Target, a DUF5666 domain-containing protein from Verrucomicrobiota: MTLLRKHNLNRLTFLVALLLFAGGGWATEEADSITVNARLVLGTSKEKSGSKKVIESIRKRLAKVFKWMHYYQLSSKKLTIADGKTQTSKLSKKASIKVTKQKDGKISVSLFSGGKMLLQKTQALRSGSYMVLAGKSTGDSAWFIVLSKSN

Starting design, a 68-residue minibinder: EEEEEEGEMIEIDLSSEEDFEKVESKLSSSQKKEIRDIAKQIKDHPDIQITAIVNKGEVFFFLTLPPQ

Structure prediction before any mutation:
């Protein structure tokens, strides 16, 4: 006579273990929250010797795409965003972003100016990658919002 | 779901020639030049993904820059 119901719990235990193993490929950010560095960057053809230069990893990547010779960091904010939650950050007097964490490492970023949404994009933000929102050029300069994952 | 306001938010994947052709007539000469300049610049960087976003006459770019 078989000891029945307790051994069915062993099947459930195996299924939980298999789920952890099968779902554990990238069990990184989905467990907790994502921490995002949001940097406001000015790209310009004019040298600004008193201004804070953006870090080299950002400068090198922006220089592959944009024509500016100089890149300066105007501000930096750190956002910690729990799953399903939204954080808002003012990066300047006029510019703010809303960042929402979705499942599987995707974030939704909305850029606002004067209370008006200028763009929205949903994409995965992976360690070592940057998301960049490139703003309007004003002849000799343009501004950028650079997002990176810090956790 | 963009049922809201019919603000002219035009998204252009810079890796898609078809996307350019579909909306080219809606863009000003300066907007087309700005988008074409960026598209030319990333020609040698196929791992960089760029979307041009045109909203209410202004051009924005959204980029994903891969790890180095």
């Amino acid at each position: 006579m078989t000891l029945l119901r307790k051994h069915n719990l062993n099947r459930l235990t195996f299924l939980v273990a298999l789920l952890l193993f099968a779902g554990g490929g990238w069990a990184t950010e989905e467990a907790d929250s994502i921490t995002v560095n949001a940097r406001l960057v000015l790209g310009t053809s004019k040298e600004k010797s008193g201004s804070k230069k953006v870090i080299e990893s950002i400068r090198k990547r922006l220089a592959k795409v944009f024509k500016w010779m100089h890149y300066y960091q105007l501000s930096s904010k750190k956002l910690t965003i729990a799953d399903g939650k939204t954080q808002t950050s003012k990066l300047s007097k006029k510019a703010s972003i809303k960042v929402t964490k979705q499942k599987d490492g995707k974030i939704s970023v909305s850029l606002f100016s004067g209370g008006k949404m200028l763009l929205q994009k949903t994409q995965a933000l992976r360690s070592g990658s940057y998301m960049v929102l490139a703003g309007k050029s004003t002849g000799d300069s343009a501004w950028f919002i650079v997002l990176s994952k810090s956790n | 779901e963009e049922e809201e306001e019919e603000g002219e938010m035009i998204e252009i994947d810079l890796s898609s020639e078809e996307d350019f052709e579909k909306v080219e007539s809606k863009l000003s000469s300066s907007q087309k030049k700005e988008i074409r300049d960026i598209a030319k610049q990333i020609k040698d960087h196929p791992d960089i993904q760029i979307t041009a976003i045109v909203n209410k006459g202004e051009v924005f770019f959204f980029l994903t820059l891969p790890p180095q």

The site combines a helical stretch of the target (R61 to V65, followed by loop residue F66) with strands that include K116 to Q123 and Y130 to A134. The binder's third strand pairs with the last of these segments, and its second helix lies against target V65 and F66. All structures and binding effects are computed, not measured. Each step mutates the template, the best design so far, and is compared with it.

Problem. What does Q41T + F62R, in the binder's second helix and third strand, do to binding?

Solution. Predicted binding is much weaker. T41 touches target V65 just as Q41 did. R62 still lies against target K121, M131 and L133, but loses Q123 and brings a positive charge close to K121. Repulsion, together with a charge on a largely hydrophobic patch, is a plausible cause, although the two mutations are not separated.

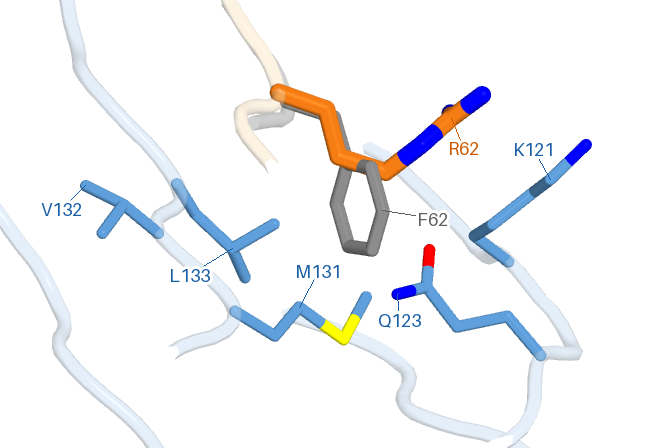
F62R beside target K121, Q123, M131 and L133, with the old side chain in gray, the new one in orange and target residues in blue. In every panel, a dashed line is a polar contact in that particular model; only those that persist from model to model count as bonds in the text.

Problem. How does I50M + L63N, in the second and third strands, compare with the template?

Solution. The predicted loss is large. M50 shifts from target V65 to F66. N63 keeps the backbone hydrogen bond to target V132 but gives up the leucine's contacts with V65, F66 and V132. A small polar amide probably fills this hydrophobic hollow poorly, and a new hydrogen bond from the backbone of binder L65 to target R61 does not rescue the pair.

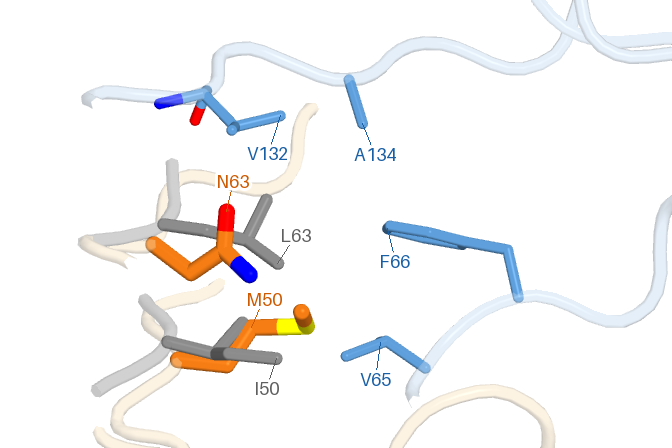
I50M + L63N near target V65, F66 and V132.

Problem. L14I + L65P alters a loop and the end of the third strand. What follows?

Solution. The pair is predicted to weaken binding. Position 14 makes no lasting target contact with either side chain. Binder L65 touched target R61, Y130 and V132 and shared a backbone hydrogen bond with Y130, whereas P65 touches only S129. Binder T64, P66 and P67 also lose contacts. Proline has no backbone NH and fits strands badly, so this end of the pairing likely frays.

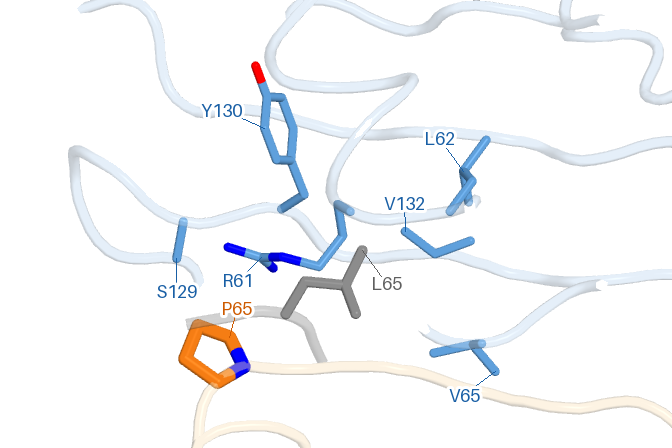
L65P with target R61, S129, Y130 and V132.

Problem. What is the effect of F61P, in the middle of the third strand?

Solution. This design is predicted to bind worse. P61 retains both the contact and the backbone hydrogen bond with target A134, so the local contacts do not explain the result. Elsewhere, binder I48 leaves target K64 and V65, while binder M9 and I53 reach Q120 and K121. Proline may strain the strand, or the binder's fold may need the aromatic ring.

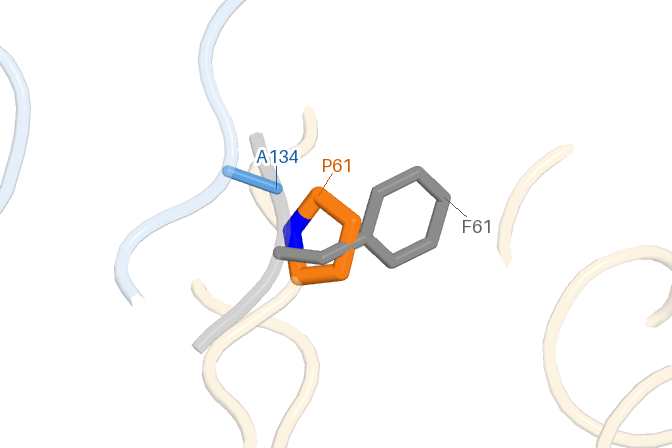
F61P next to target A134.

Problem. How does the binder fare with L63R + Q68F, in its third strand and at its C-terminus?

Solution. Binding is predicted to be far weaker. The complex cannot be modelled reliably, so no new contacts can be read. In the template, binder L63 sits among target V65, F66 and V132, and Q68 rests against R61. Forcing a charge into that hydrophobic cluster is the likelier problem, though Q68F may contribute. The starting design remains the template.

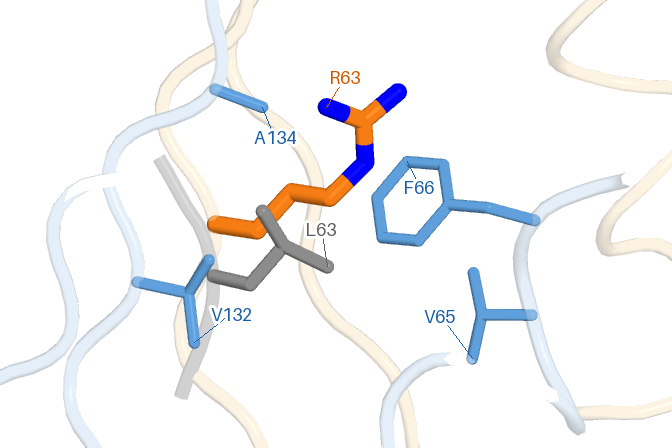
L63R with target V65, F66, V132 and A134.

Problem. What does I38M, in the second helix, do?

Solution. Predicted binding is stronger, and I38M joins the template. I38 touched target V65 and F66; in this model M38 rests against F66 alone. Binder Q41 gains a hydrogen bond to the V65 backbone, while binder I48 and I50 lose contact with K64 and V65, respectively. The long, flexible methionine may fit the aromatic ring better and let the helix settle differently.

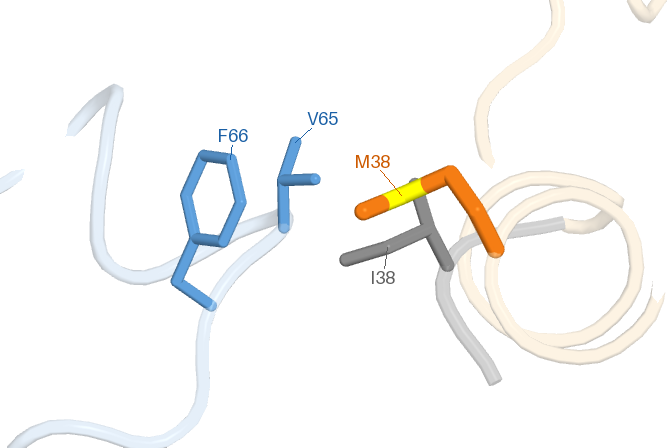
I38M beside target V65 and F66.

Problem. What comes of E24K + K56F, in the first helix and the loop before the third strand?

Solution. The result is a predicted gain, and both mutations are carried forward. Position 24 stays clear of the target. K56 lay against target K116, a like charge; F56 keeps that contact and adds L118. The binder's N-terminal loop also engages: E4 meets target F112, and E5 touches K116 and forms a backbone hydrogen bond with G115. Trading repulsion for hydrophobic contact is a reasonable explanation, but a share for E24K cannot be excluded.

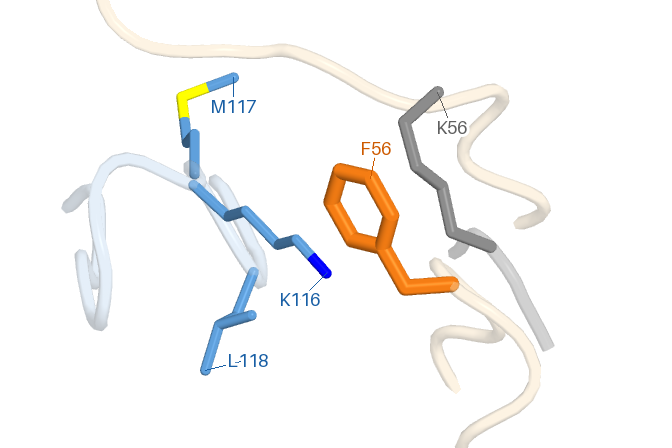
K56F with target K116, M117 and L118.

Problem. How does M38L + F56K, which revisits the second helix and that same loop, perform?

Solution. Predicted binding is weaker. L38 touches target V65 and F66, as M38 does in the current template, and binder I42 gains contact with V65. K56, however, holds neither K116 nor L118, and the contacts of binder E4 and E5 disappear. This mirrors the previous step and points to position 56, although leucine may also fit less well than methionine.

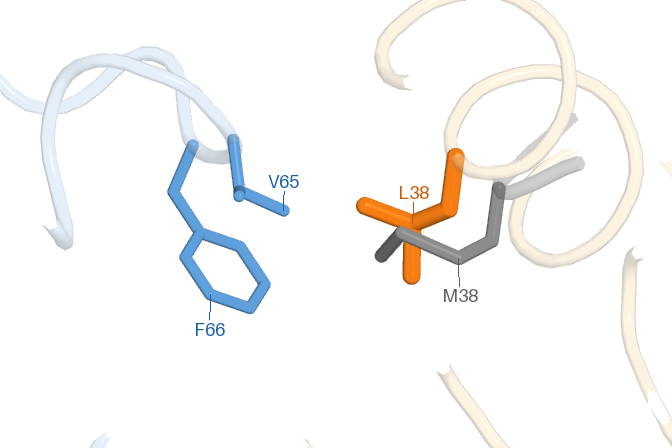
M38L near target V65 and F66.

Problem. What happens with M38A + H45W, in the second helix and the loop after it?

Solution. These mutations are predicted to weaken binding. A38 reaches neither target V65 nor F66. W45 still leans on target K64 but lacks the histidine's hydrogen bond to its backbone. Binder Q41, I48 and L63 all lose V65 as well. Shortening side chain 38 probably loosens the whole patch, and the bulky tryptophan may add to the disturbance.

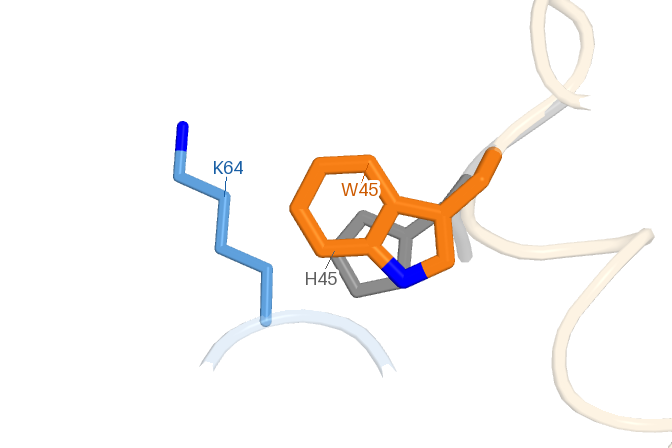
H45W beside target K64.

Problem. Does K32R, in the second helix, alter binding?

Solution. Predicted binding is essentially unchanged. Neither side chain keeps contact with the target, and the charge is conserved, so the interface has little to respond to.

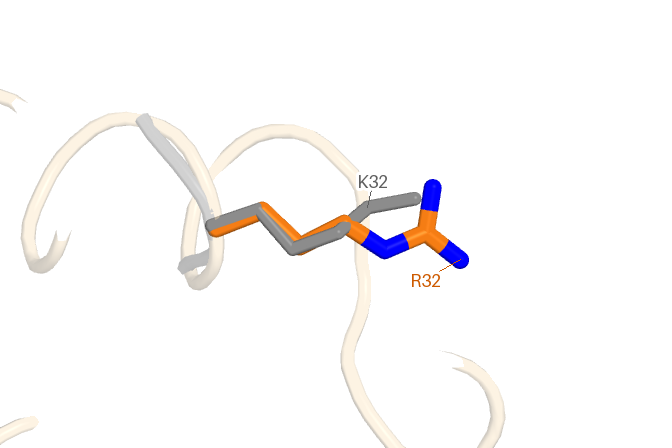
K32R, with no target residue close enough to be drawn.

Problem. E58D + L63F places both mutations in the third strand. What is the outcome?

Solution. There is no clear predicted gain or loss. D58, like E58, only grazes target K136. F63 keeps target F66 and V132, including the backbone hydrogen bond, but loses V65, as do binder M38 and Q41. Q41 turns to F66 instead. Read alongside the asparagine and arginine variants, this suggests that position 63 needs a sizeable hydrophobic side chain but allows some freedom of shape.

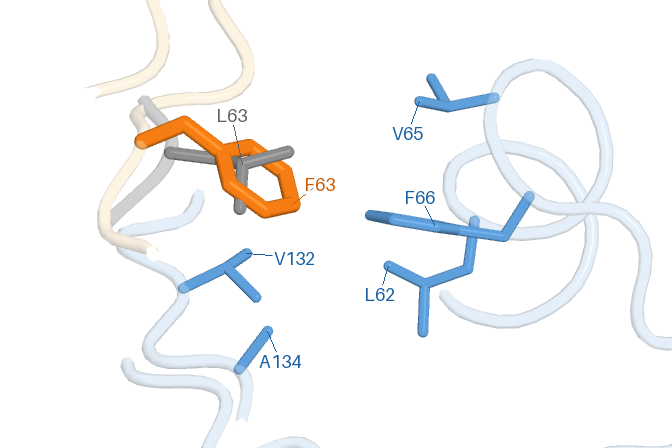
L63F among target L62, V65, F66 and V132.

Problem. What does H45K do in the loop after the second helix?

Solution. Binding is predicted to stay about the same. K45 keeps the contact with target K64 and drops the hydrogen bond to its backbone. That bond therefore seems dispensable, which makes its loss an unlikely explanation for the M38A + H45W result.

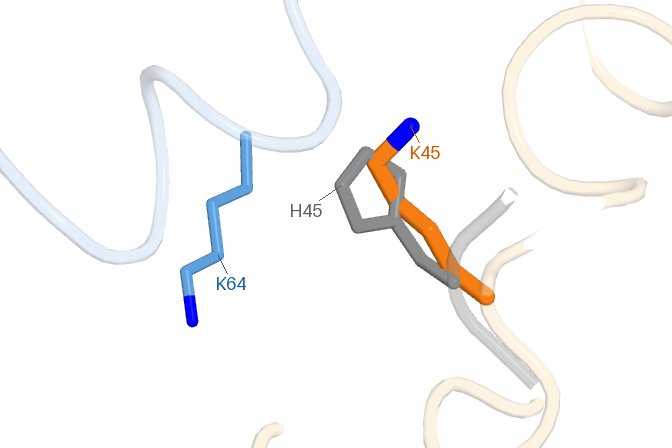
H45K next to target K64.

Problem. How does L65I + P66T, where the third strand meets the tail, affect the design?

Solution. The predicted effect is neutral. I65 keeps target R61 and the backbone hydrogen bond with Y130, while its other contacts with Y130 and V132 lapse. T66 loses the backbone hydrogen bond to R61 and merely brushes S129. Possibly in compensation, binder I42 meets target V65 and binder D47 forms a salt bridge with K64. The contrast with proline suggests that strand pairing matters more at position 65 than exact side-chain shape.

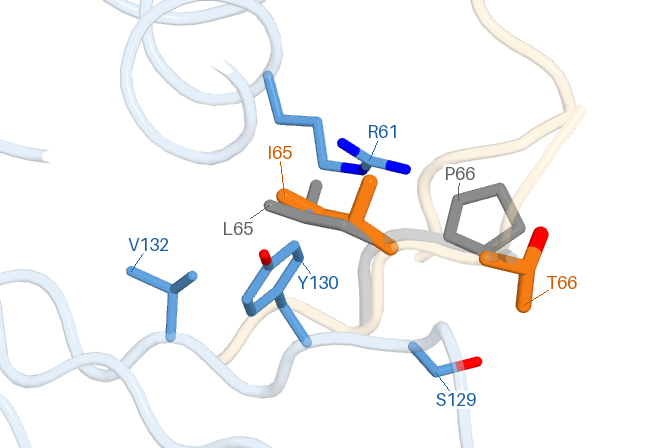
L65I + P66T with target R61, S129, Y130 and V132.

Problem. What is expected from D19E, in the first helix?

Solution. The design is predicted to bind about as well as the template. Position 19 is off the interface before and after, and the mutation only lengthens an acidic side chain.

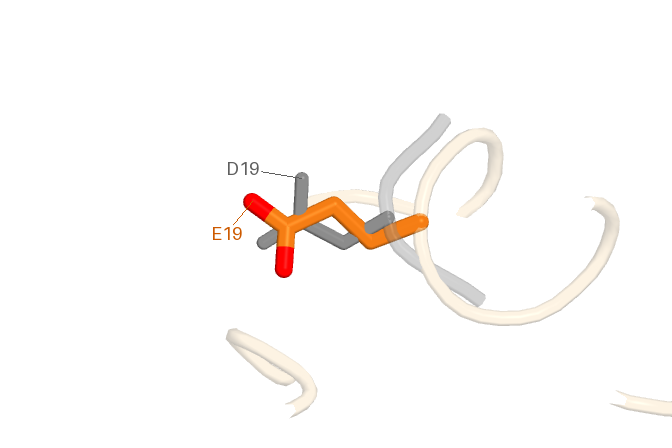
D19E, with no target residue near enough to show.

Problem. What does Q68D, at the C-terminus, change?

Solution. Predicted binding holds level. Q68 rested against target R61, and D68 forms a salt bridge with it. An exposed ion pair on a mobile chain end may earn little, since water solvates both charges well when they are apart.

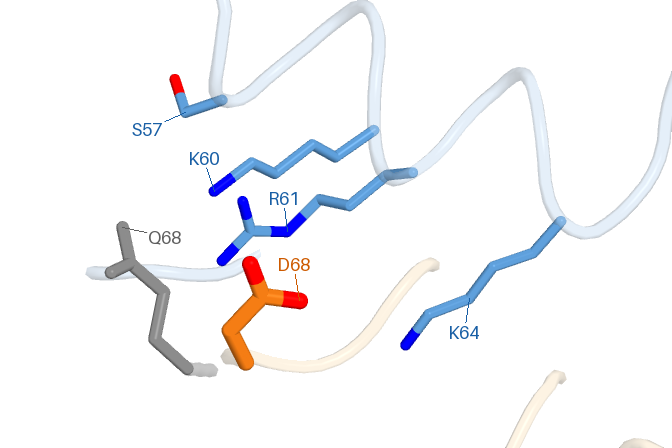
Q68D near target K60, R61 and K64.

Problem. How does E5D + F56Y, in the N-terminal loop and the loop before the third strand, compare?

Solution. Predicted binding is much the same. Y56 preserves the contacts with target K116 and L118, so either aromatic ring appears to serve. D5 loses the glutamate's contact with K116 and its backbone hydrogen bonds to target G115 and M117, and binder E4 and E6 let go too. The N-terminal contacts thus seem to contribute little.

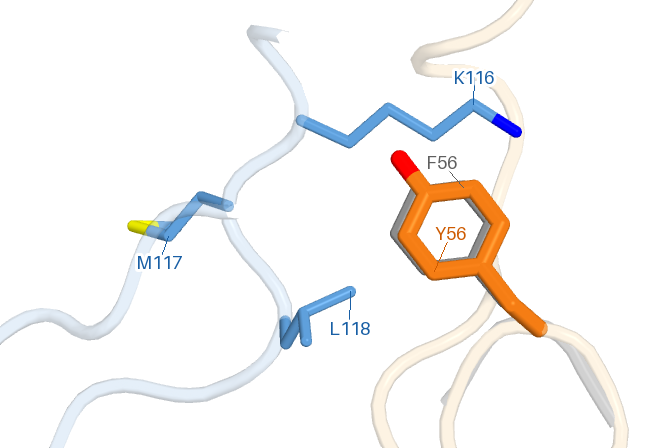
F56Y beside target K116, M117 and L118.

Problem. What results from E6R + I50V, in the N-terminal loop and the second strand?

Solution. The design is predicted to bind better and becomes the template. R6 touches target M117 just as E6 did, and position 50 has no persistent target contact in either model. The visible difference is that binder I42 now meets target V65. A smaller residue at 50 might let the helix settle closer, but that contact also appears in designs without a predicted gain, so the cause remains uncertain.

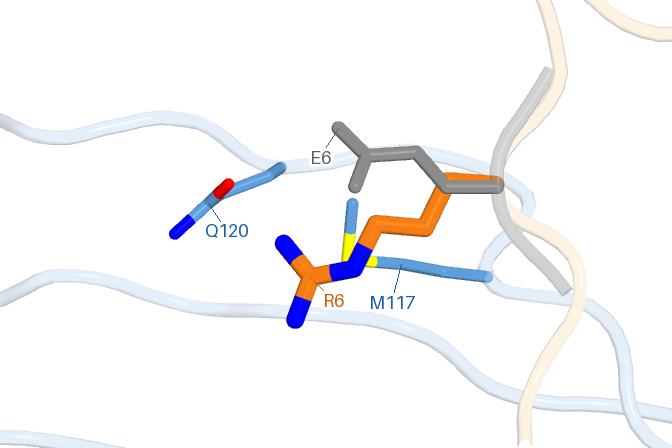
E6R with target M117 and Q120.

Problem. What does R6E + F62L, in the N-terminal loop and the third strand, do?

Solution. Predicted binding is comparable, and the template stays. E6 still touches target M117. L62 keeps target K121, M131 and L133 but loses Q123, which also loses its hydrogen bond from binder Q49. Binder Q41 switches its hydrogen bond from the K64 backbone to that of V65, and H45 bonds to K64. Unless the mutations offset each other, arginine is not essential at 6 and leucine suffices at 62. Since R62 kept the same neighbours as L62, charge looks like the more probable fault in the first step.

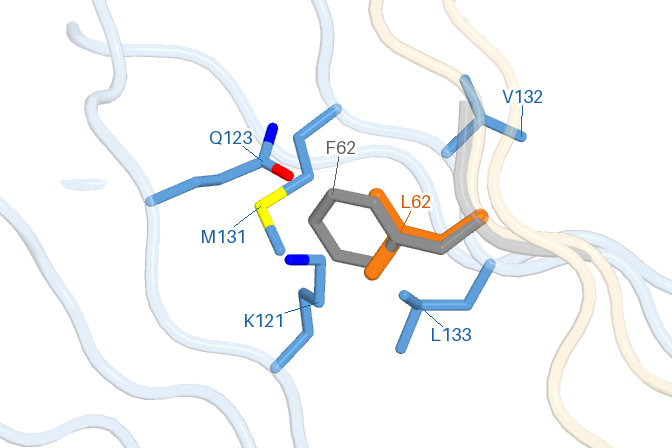
F62L among target K121, Q123, M131 and L133.

The best design overall carries E6R + E24K + I38M + I50V + K56F. It is predicted to bind far better than the starting design, and its interface is modelled with confidence.

Final design: EEEEERGEMIEIDLSSEEDFEKVKSKLSSSQKKEIRDMAKQIKDHPDIQVTAIVNFGEVFFFLTLPPQ

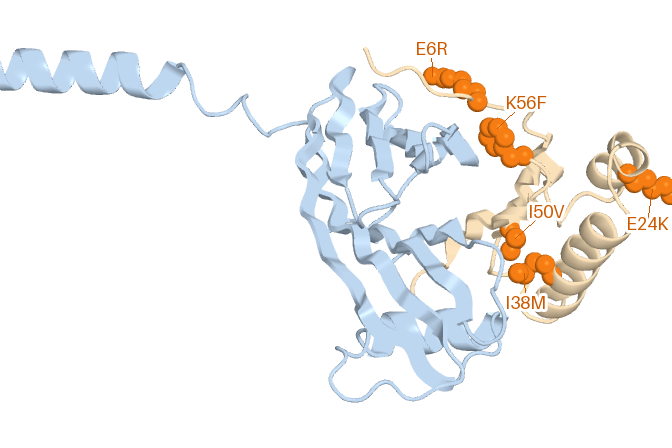
The final complex, with the target in pale blue, the binder in pale orange and side chains that differ from the start as orange spheres.

For this target, the predictions favor an intact binder strand whose residues 61, 63 and 65 pair with target A134, V132 and Y130, with no proline at 61 or 65. They favor hydrophobic side chains along it: phenylalanine or leucine at binder 62, against target M131, L133 and the stem of K121; leucine or phenylalanine at 63, against target F66 and V132; and leucine or isoleucine at 65. On either side, they favor methionine at binder 38, against target V65 and F66, and an aromatic ring at 56, against K116 and L118. Designs with arginine at 62, asparagine or arginine at 63, alanine at 38 or lysine at 56 are all predicted to bind worse, though each carries a second mutation. Conservative changes away from the interface and a salt bridge at the tail offer no predicted gain.